# Designing a minibinder for a pseudouridine synthase

The target is a pseudouridine synthase from Pseudomonadota.

Target sequence: MMIAISGVDRLSSFRASPLLRLATIGALAVTLGLAGCGRKGPLDPPPGLCLMLNKPLGVTCSHKEQGPLVYGLLPERWRRREPAISTVGRLDKDTSGLLLMTDDGALLHKIISPRSHVAKRYDVTLDRPLRGDEVTLFSAGTLMLEGETKPLESAQLEIVSPTRAYVTVTEGRYHMVRRMFAAVGNHVTALHRDRIGALDLPDDLAPGDYRPMSAADIARVLKA

Starting binder: MELEFESWEAFVKYMKKHLKEEYLEFLKSKGYGEFYELEDITKDNIDFFLEHDYDAFIKFLENL

Structure prediction before any mutation:
Amino acid sequence: MMIAISGVDRLSSFRASPLLRLATIGALAVTLGLAGCGRKGPLDPPPGLCLMLNKPLGVTCSHKEQGPLVYGLLPERWRRREPAISTVGRLDKDTSGLLLMTDDGALLHKIISPRSHVAKRYDVTLDRPLRGDEVTLFSAGTLMLEGETKPLESAQLEIVSPTRAYVTVTEGRYHMVRRMFAAVGNHVTALHRDRIGALDLPDDLAPGDYRPMSAADIARVLKA
Amino acid sequence: MELEFESWEAFVKYMKKHLKEEYLEFLKSKGYGEFYELEDITKDNIDFFLEHDYDAFIKFLENL
Repeated sequence: MMIAISGVDRLSSFRASPLLRLATIGALAVTLGLAGCGRKGPLDPPPGLCLMLNKPLGVTCSHKEQGPLVYGLLPERWRRREPAISTVGRLDKDTSGLLLMTDDGALLHKIISPRSHVAKRYDVTLDRPLRGDEVTLFSAGTLMLEGETKPLESAQLEIVSPTRAYVTVTEGRYHMVRRMFAAVGNHVTALHRDRIGALDLPDDLAPGDYRPMSAADIARVLKA
Repeated sequence: MELEFESWEAFVKYMKKHLKEEYLEFLKSKGYGEFYELEDITKDNIDFFLEHDYDAFIKFLENL
């Protein structure tokens, strides 16, 4: 059976656009240019680039959303890499904090697979005080989000004050943390991811900044 | 048979419903099979993978 997705071919421009088509043409031109410049620098990208980024508010991970993309925070040279650098999962435009990026497809899939259950911790600010039963409710593994057919896995809630808490989740459903609080009649007014697995967002990594991850950093992501 | 889609969302919905096994086989062909079972293909975080993998997956499908 031949599957031809001609509307999606035009939607390649939809996916990444001119950049994907230009990247194909640009990859040819870059390859030819790098061959001409190969005597002065490496032609192949370094293996396994992995970065941690403190994603600022107002920046999106998805080419399908309006607004500046997280890739614009990186040097232009890194945006043209082969293999391409991608976000490891995503944070919403209105969510800030720890975001990983890599060109290593195996690492990417290992971290974000539903089977890995990599924990993610969010610092949550709420519109209204917590009721008092949310710790038990979220940990029970029975919370149903609107439109879903399966309950959430157990989630940890650590209360800081009546309107501030840490939430740790091990799955990545669409807008999950915001929807969890909506399910109990609350509203998230600020959401900041400060931990993935056992890796903390460093205190000295300012919003919009990034740095390479060490092997130990990567191990901390996968540990929990 | 030739299929056309009006949007990325329409393709993703079609893939999750009709091409789950093909996408799982694609992931296995890349060496990622140990991270997934068939039921995982319909979960929300897979939508992001399809955005990343699209060109490679279409090429994989064309060679079946």

All structures and outcomes here are computed predictions, untested by experiment.

## Design 1: F35→W, D47→E

In the starting binder, our first incumbent, loop residue F35 rests against target H109 and K110, while D47 in helix 2 grazes target R90. These mutations make for a worse predicted binder. The variant cannot be placed reliably on the target. Both side chains grow, so either might crowd its site.

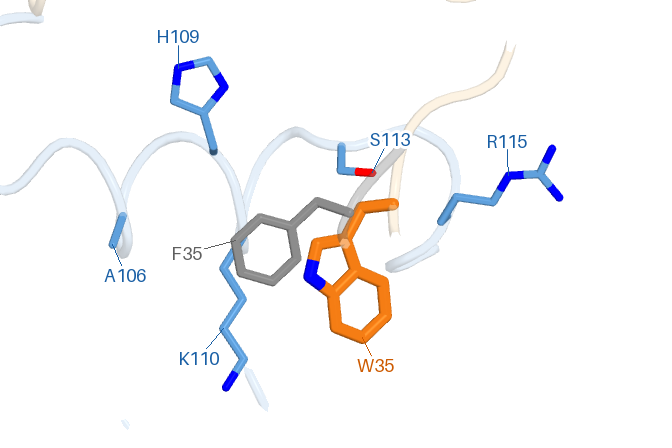
F35→W overlaid on the incumbent's pose near target H109 and K110, with the old side chain gray, the new one orange and target residues blue. Throughout, dashed lines are the polar contacts of just the one model drawn; a bond that most other predictions lack is treated as absent in the text.

## Design 2: E9→K, D44→N, N45→V

Binder E9 brushes target K64. In the binder's loop, D44 and N45 hydrogen-bond to the backbone of target Y174 and I112, respectively. Given these mutations, predicted binding drops. No dependable pose emerges. Valine has no side-chain hydrogen bond to offer, one possible cause among several.

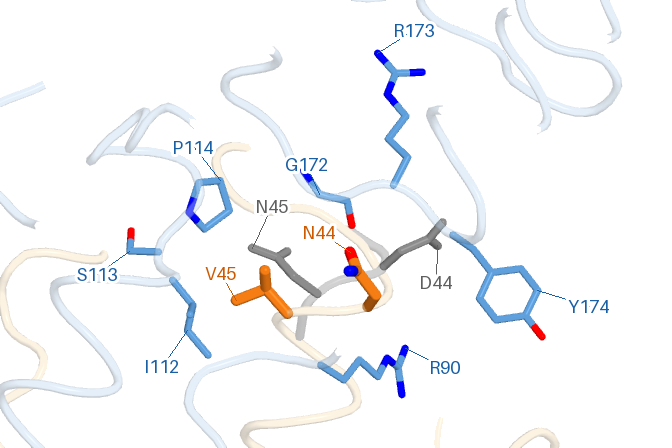
D44→N and N45→V overlaid on the incumbent's pose near target I112, P114 and Y174.

## Design 3: F11→W, Y32→I, N45→H

Binder F11 touches target I5, Y32 lies against the target helix at G105, A106 and H109, and N45 bonds to target I112. This variant is predicted to bind worse. Its placement is uncertain, and the three mutations cannot be judged separately.

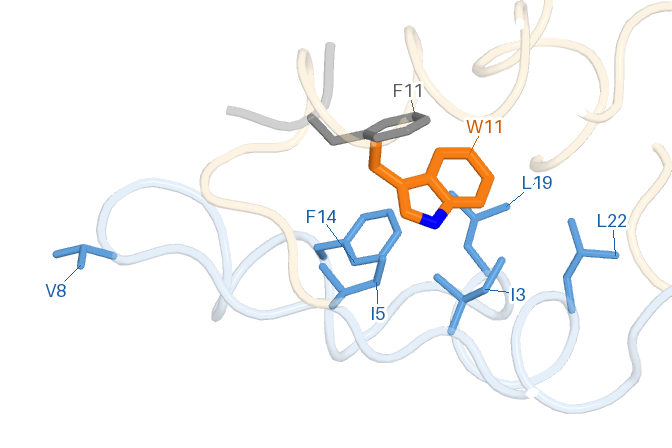
F11→W near target I3, I5 and F14.

## Design 4: E4→P, F35→V, E51→R

Binder E4, in the strand, hydrogen-bonds to target S6; F35 meets target H109 and K110; E51 skims target S62 through K64. The mutations make for a worse binder in the prediction, with no trustworthy pose. Proline may disrupt strand pairing, and valine covers less surface than phenylalanine.

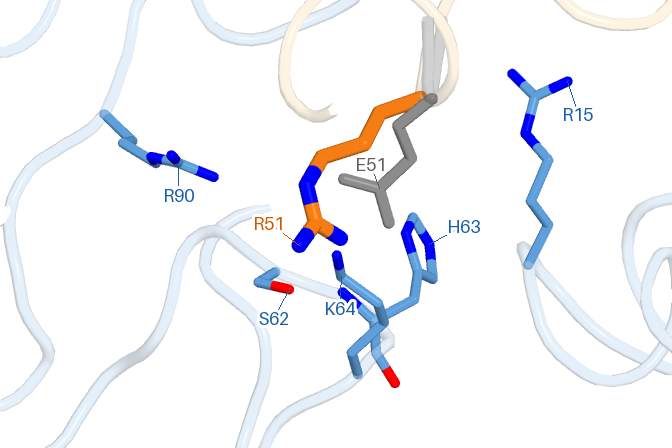
E51→R overlaid on the incumbent's pose near target H63, K64 and R90.

## Design 5: F49→L, Y54→A

In binder helix 2, F49 contacts target L108, H109 and I112, and Y54 contacts target V8. Modelled binding drops, and the binder finds no settled position. Removing two aromatic rings together may cost too much nonpolar surface.

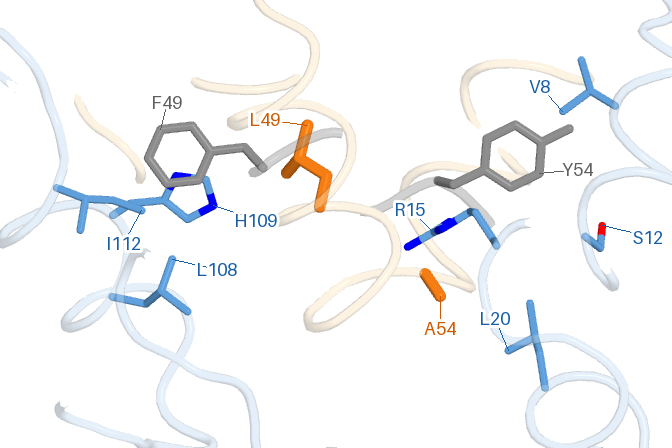
F49→L and Y54→A overlaid on the incumbent's pose near target V8, L108, H109 and I112.

## Design 6: M1→N, E4→D, E39→M

Binder M1 pairs its backbone with target M2, E4 bonds to target S6, and E39 forms a salt bridge with target R115. The variant is expected to bind worse, so the starting binder remains the incumbent. The pose is unresolved. Methionine cannot keep the salt bridge, though the other mutations may also matter.

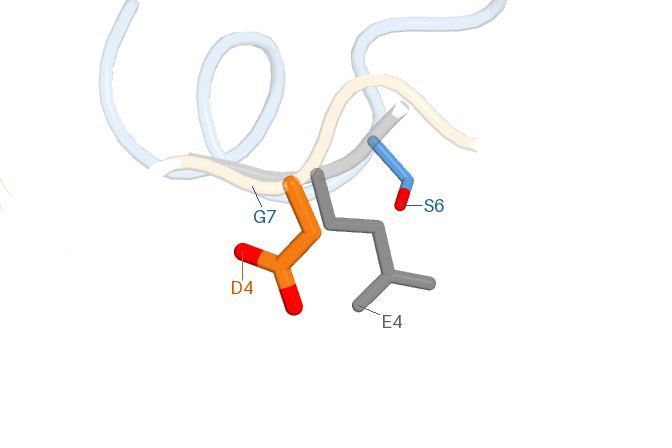
E4→D overlaid on the incumbent's pose near target S6 and G7.

## Design 7: F48→Y

Binder F48, in helix 2, sits against target T87, G89, R90 and I112. This mutation makes for a far better predicted binder, which becomes the incumbent.

Y48 keeps most of those contacts and hydrogen-bonds to the backbone of target T87 and G89. The pose shifts, and binder D47 gains a salt bridge with target K64. The added hydroxyl likely helps because this target loop offers polar backbone groups that phenylalanine cannot satisfy.

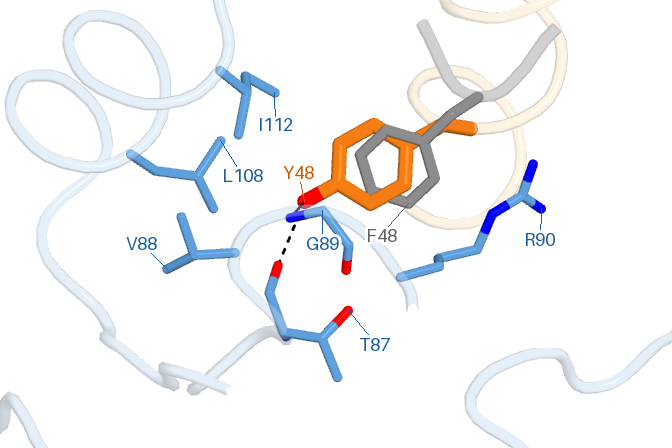
F48→Y beside target T87, G89, R90 and I112.

## Design 8: N45→Q

In the new incumbent, N45 only brushes target P114. Predicted binding drops sharply with the mutation, and no reliable pose remains. So faint a contact does not explain the loss; asparagine may help shape the binder's loop in a way the longer glutamine cannot.

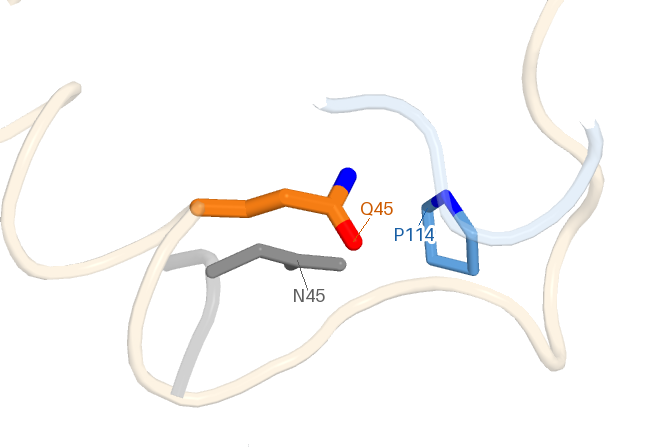
N45→Q overlaid on the incumbent's pose near target P114.

## Design 9: Y32→S

Binder Y32 covers target G105, A106 and H109. The serine variant is predicted to bind far worse. It cannot be placed with confidence. Glycine and alanine leave a flat patch on the target helix, which a broad ring plausibly covers better than a small polar side chain.

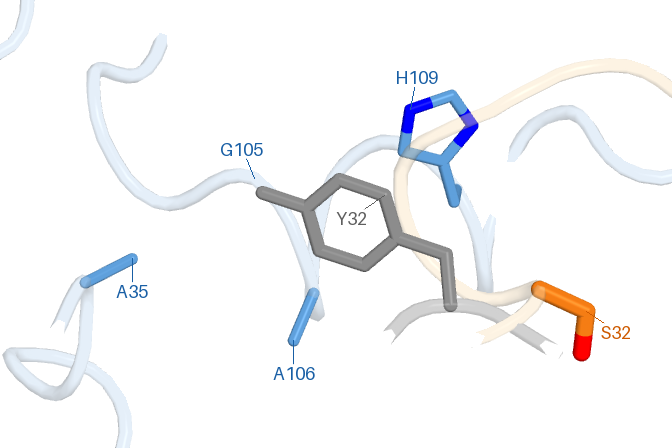
Y32→S overlaid on the incumbent's pose near target G105, A106 and H109.

## Design 10: E62→D

Binder E62, late in helix 2, has no lasting target contact. The mutation leaves predicted binding about unchanged and is not kept. The pose shifts, with binder D62 and Y54 bonding to the backbone of target M1 and I3, respectively. New hydrogen bonds evidently need not bring a net gain.

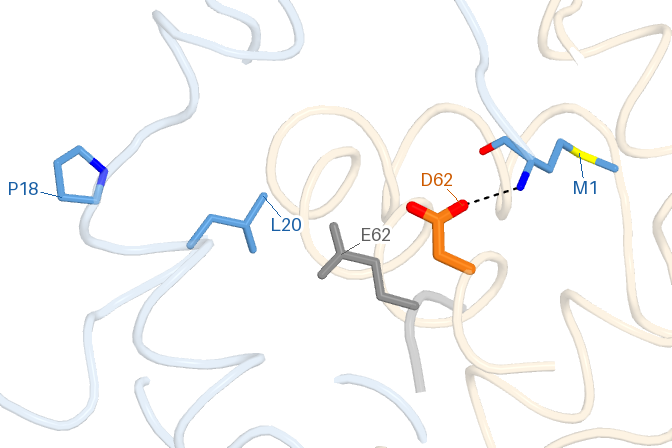
E62→D near target M1, P18 and L20.

## Design 11: W8→L, L64→A

Binder W8, in helix 1, touches target I5, F14 and K64, while the terminal L64 has no steady partner. Computed binding drops. L8 reaches only target L11, A64 remains unengaged, and binder L19 loses target M1. Losing tryptophan's broad ring is the likelier cause, though it is not tested alone.

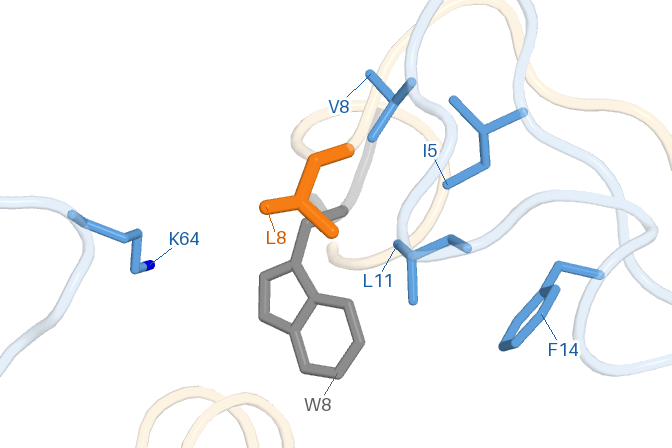
W8→L near target I5, L11, F14 and K64.

## Design 12: F49→L, H52→I

Binder F49 contacts target H109 and I112, while H52 skims target Y71, S86 and T87. This variant is predicted to bind far better, and it becomes the incumbent.

L49 keeps both partners, and I52 settles against target S86 and L108. As the pose shifts, binder N45 regains its bond to target I112, although D47 loses its salt bridges. The two aliphatic side chains may fit this largely nonpolar patch more closely. Neither earns the credit alone, but the result shows why design 5 could not rule out leucine.

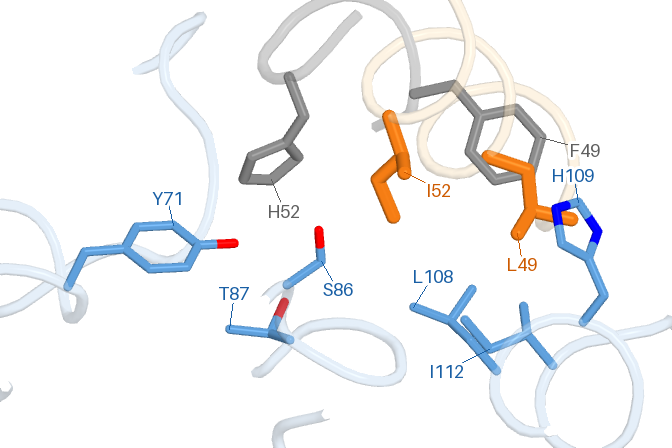
H52→I and F49→L near target S86, L108, H109 and I112.

## Design 13: L3→H, Y23→H

Binder L3, in the strand, has no persistent target contact, and Y23 grazes target H109. The mutations make for a far worse predicted binder, without a credible pose. The old contacts do not explain this; the binder's own fold may suffer.

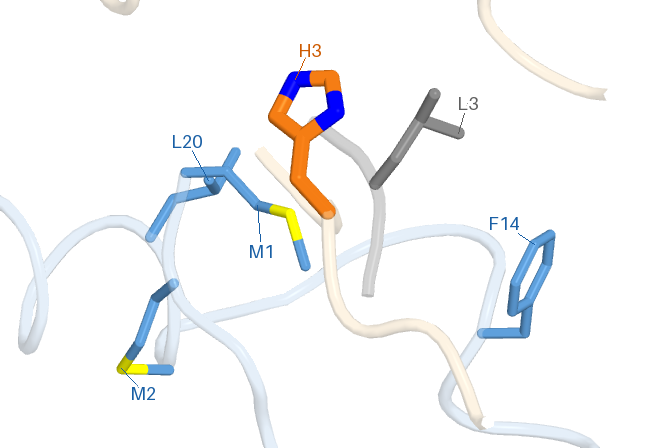
L3→H overlaid on the incumbent's pose near target M1, M2 and F14.

## Design 14: Y36→F, N45→Q, D53→N

Binder Y36 and D53 both hydrogen-bond to target H109, and N45 bonds to the backbone of target I112. Predicted binding drops steeply, and placement becomes uncertain. Phenylalanine lacks tyrosine's hydroxyl, but N45→Q was damaging alone in design 8 and could account for the result.

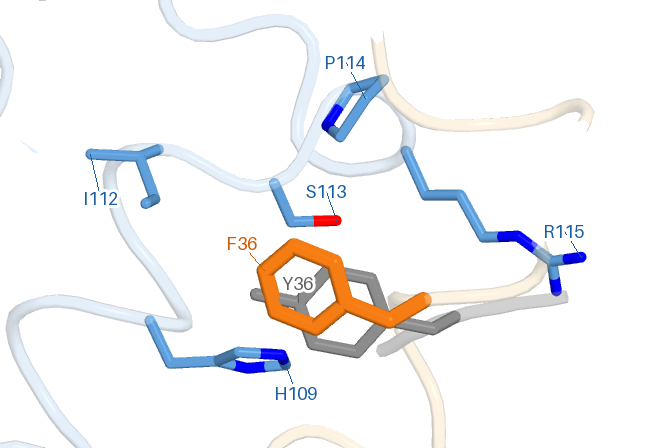
Y36→F near target H109, S113 and P114.

## Design 15: F11→Y, Y48→F, L49→F

Binder F11 has no steady contact here, Y48 hydrogen-bonds to target Y71 and T87, and L49 meets target H109 and I112. The variant is expected to bind far worse.

Y11 touches target I5 and both phenylalanines make nonpolar contacts, but the hydrogen bonds at binder position 48 vanish. The pose shifts, and binder N45 loses its partners, while D47 regains salt bridges. The missing hydroxyl is a likely contributor, consistent with design 7.

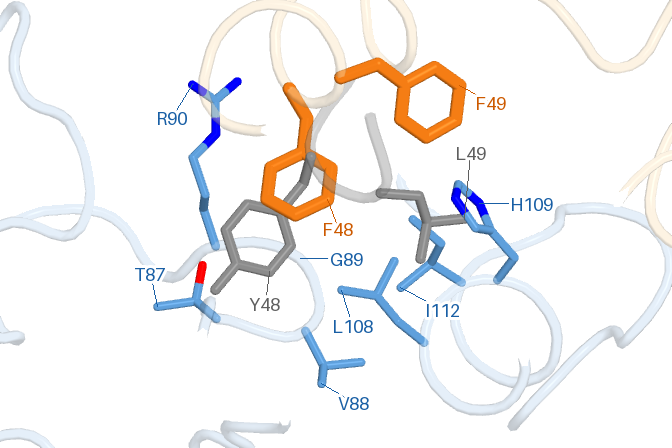
Y48→F and L49→F near target T87, G89, H109 and I112.

## Design 16: E4→S, L49→K

Binder E4 lightly touches target A4 and S6, and L49 rests against target H109 and I112. These mutations make for a far worse binder in the model. S4 grazes only target A4, K49 keeps only target I112, and binder D44 and D47 lose target Y174. A charge probably suits position 49 poorly, given its nonpolar surroundings, although E4→S may contribute.

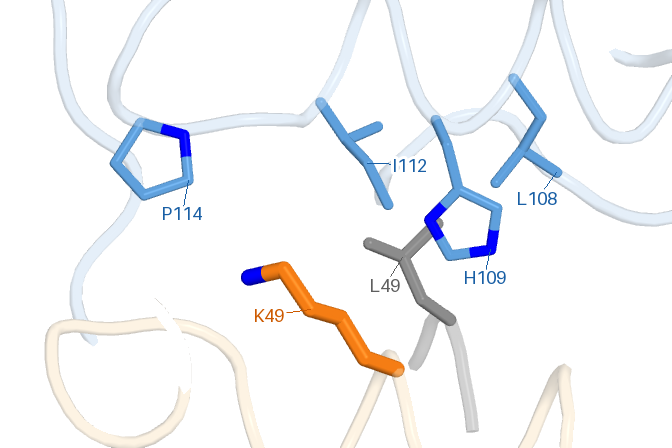
L49→K near target L108, H109 and I112.

## Design 17: E2→K, L3→K, D55→N

Binder E2 and L3, in the strand, and D55, in helix 2, all lack steady target contacts. Predicted binding rises, and the variant becomes the incumbent.

K2 touches target M2, K3 pairs its backbone with target M2 and A4, and N55 meets target R10. Firmer strand pairing may explain the gain. It involves backbone atoms, so lysine itself need not be essential, and no mutation is isolated.

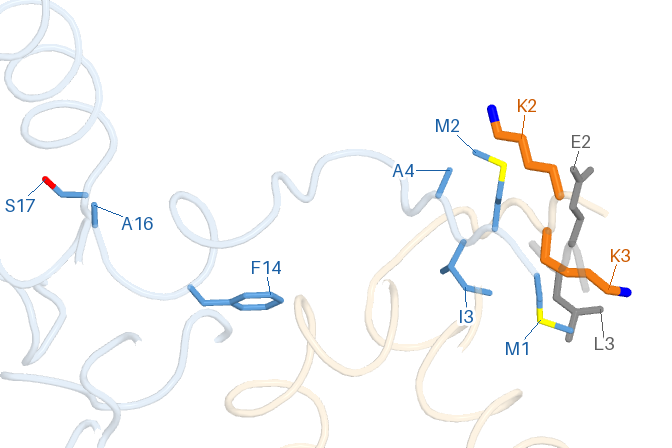
L3→K and E2→K near target M1, M2, I3 and A4.

## What this target wants from a binder

Design 17 is the best overall, with a confidently modelled interface and far better predicted binding than the start. It carries E2→K, L3→K, F48→Y, F49→L, H52→I and D55→N.

Final binder: MKKEFESWEAFVKYMKKHLKEEYLEFLKSKGYGEFYELEDITKDNIDYLLEIDYNAFIKFLENL

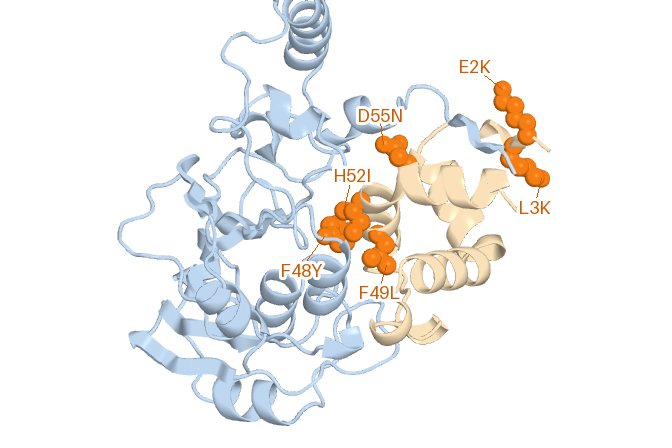
The whole final complex, with the target pale blue, the binder pale orange and side chains that differ from the start as orange spheres.

The predictions most clearly favor tyrosine at binder position 48, bonding to the target's T87–G89 loop. Beside it, they favor the aliphatic pair L49 and I52 against target S86, L108, H109 and I112. They also favor a broad ring at binder position 32 and asparagine at 45.

Support for the rest comes from contacts and combined mutations. The binder's strand pairs with target M2 through S6, with W8 against target I5 and K64. Binder F35, Y36 and D53 gather around target H109. Acidic binder residues meet target arginines: E39 and D40 at R115, and D47 and E51 at R90.

The predictions argue against serine at binder position 32, glutamine at 45 and phenylalanine at 48. More tentatively, they disfavor a positive charge at 49, a smaller side chain at 8 and proline in the strand.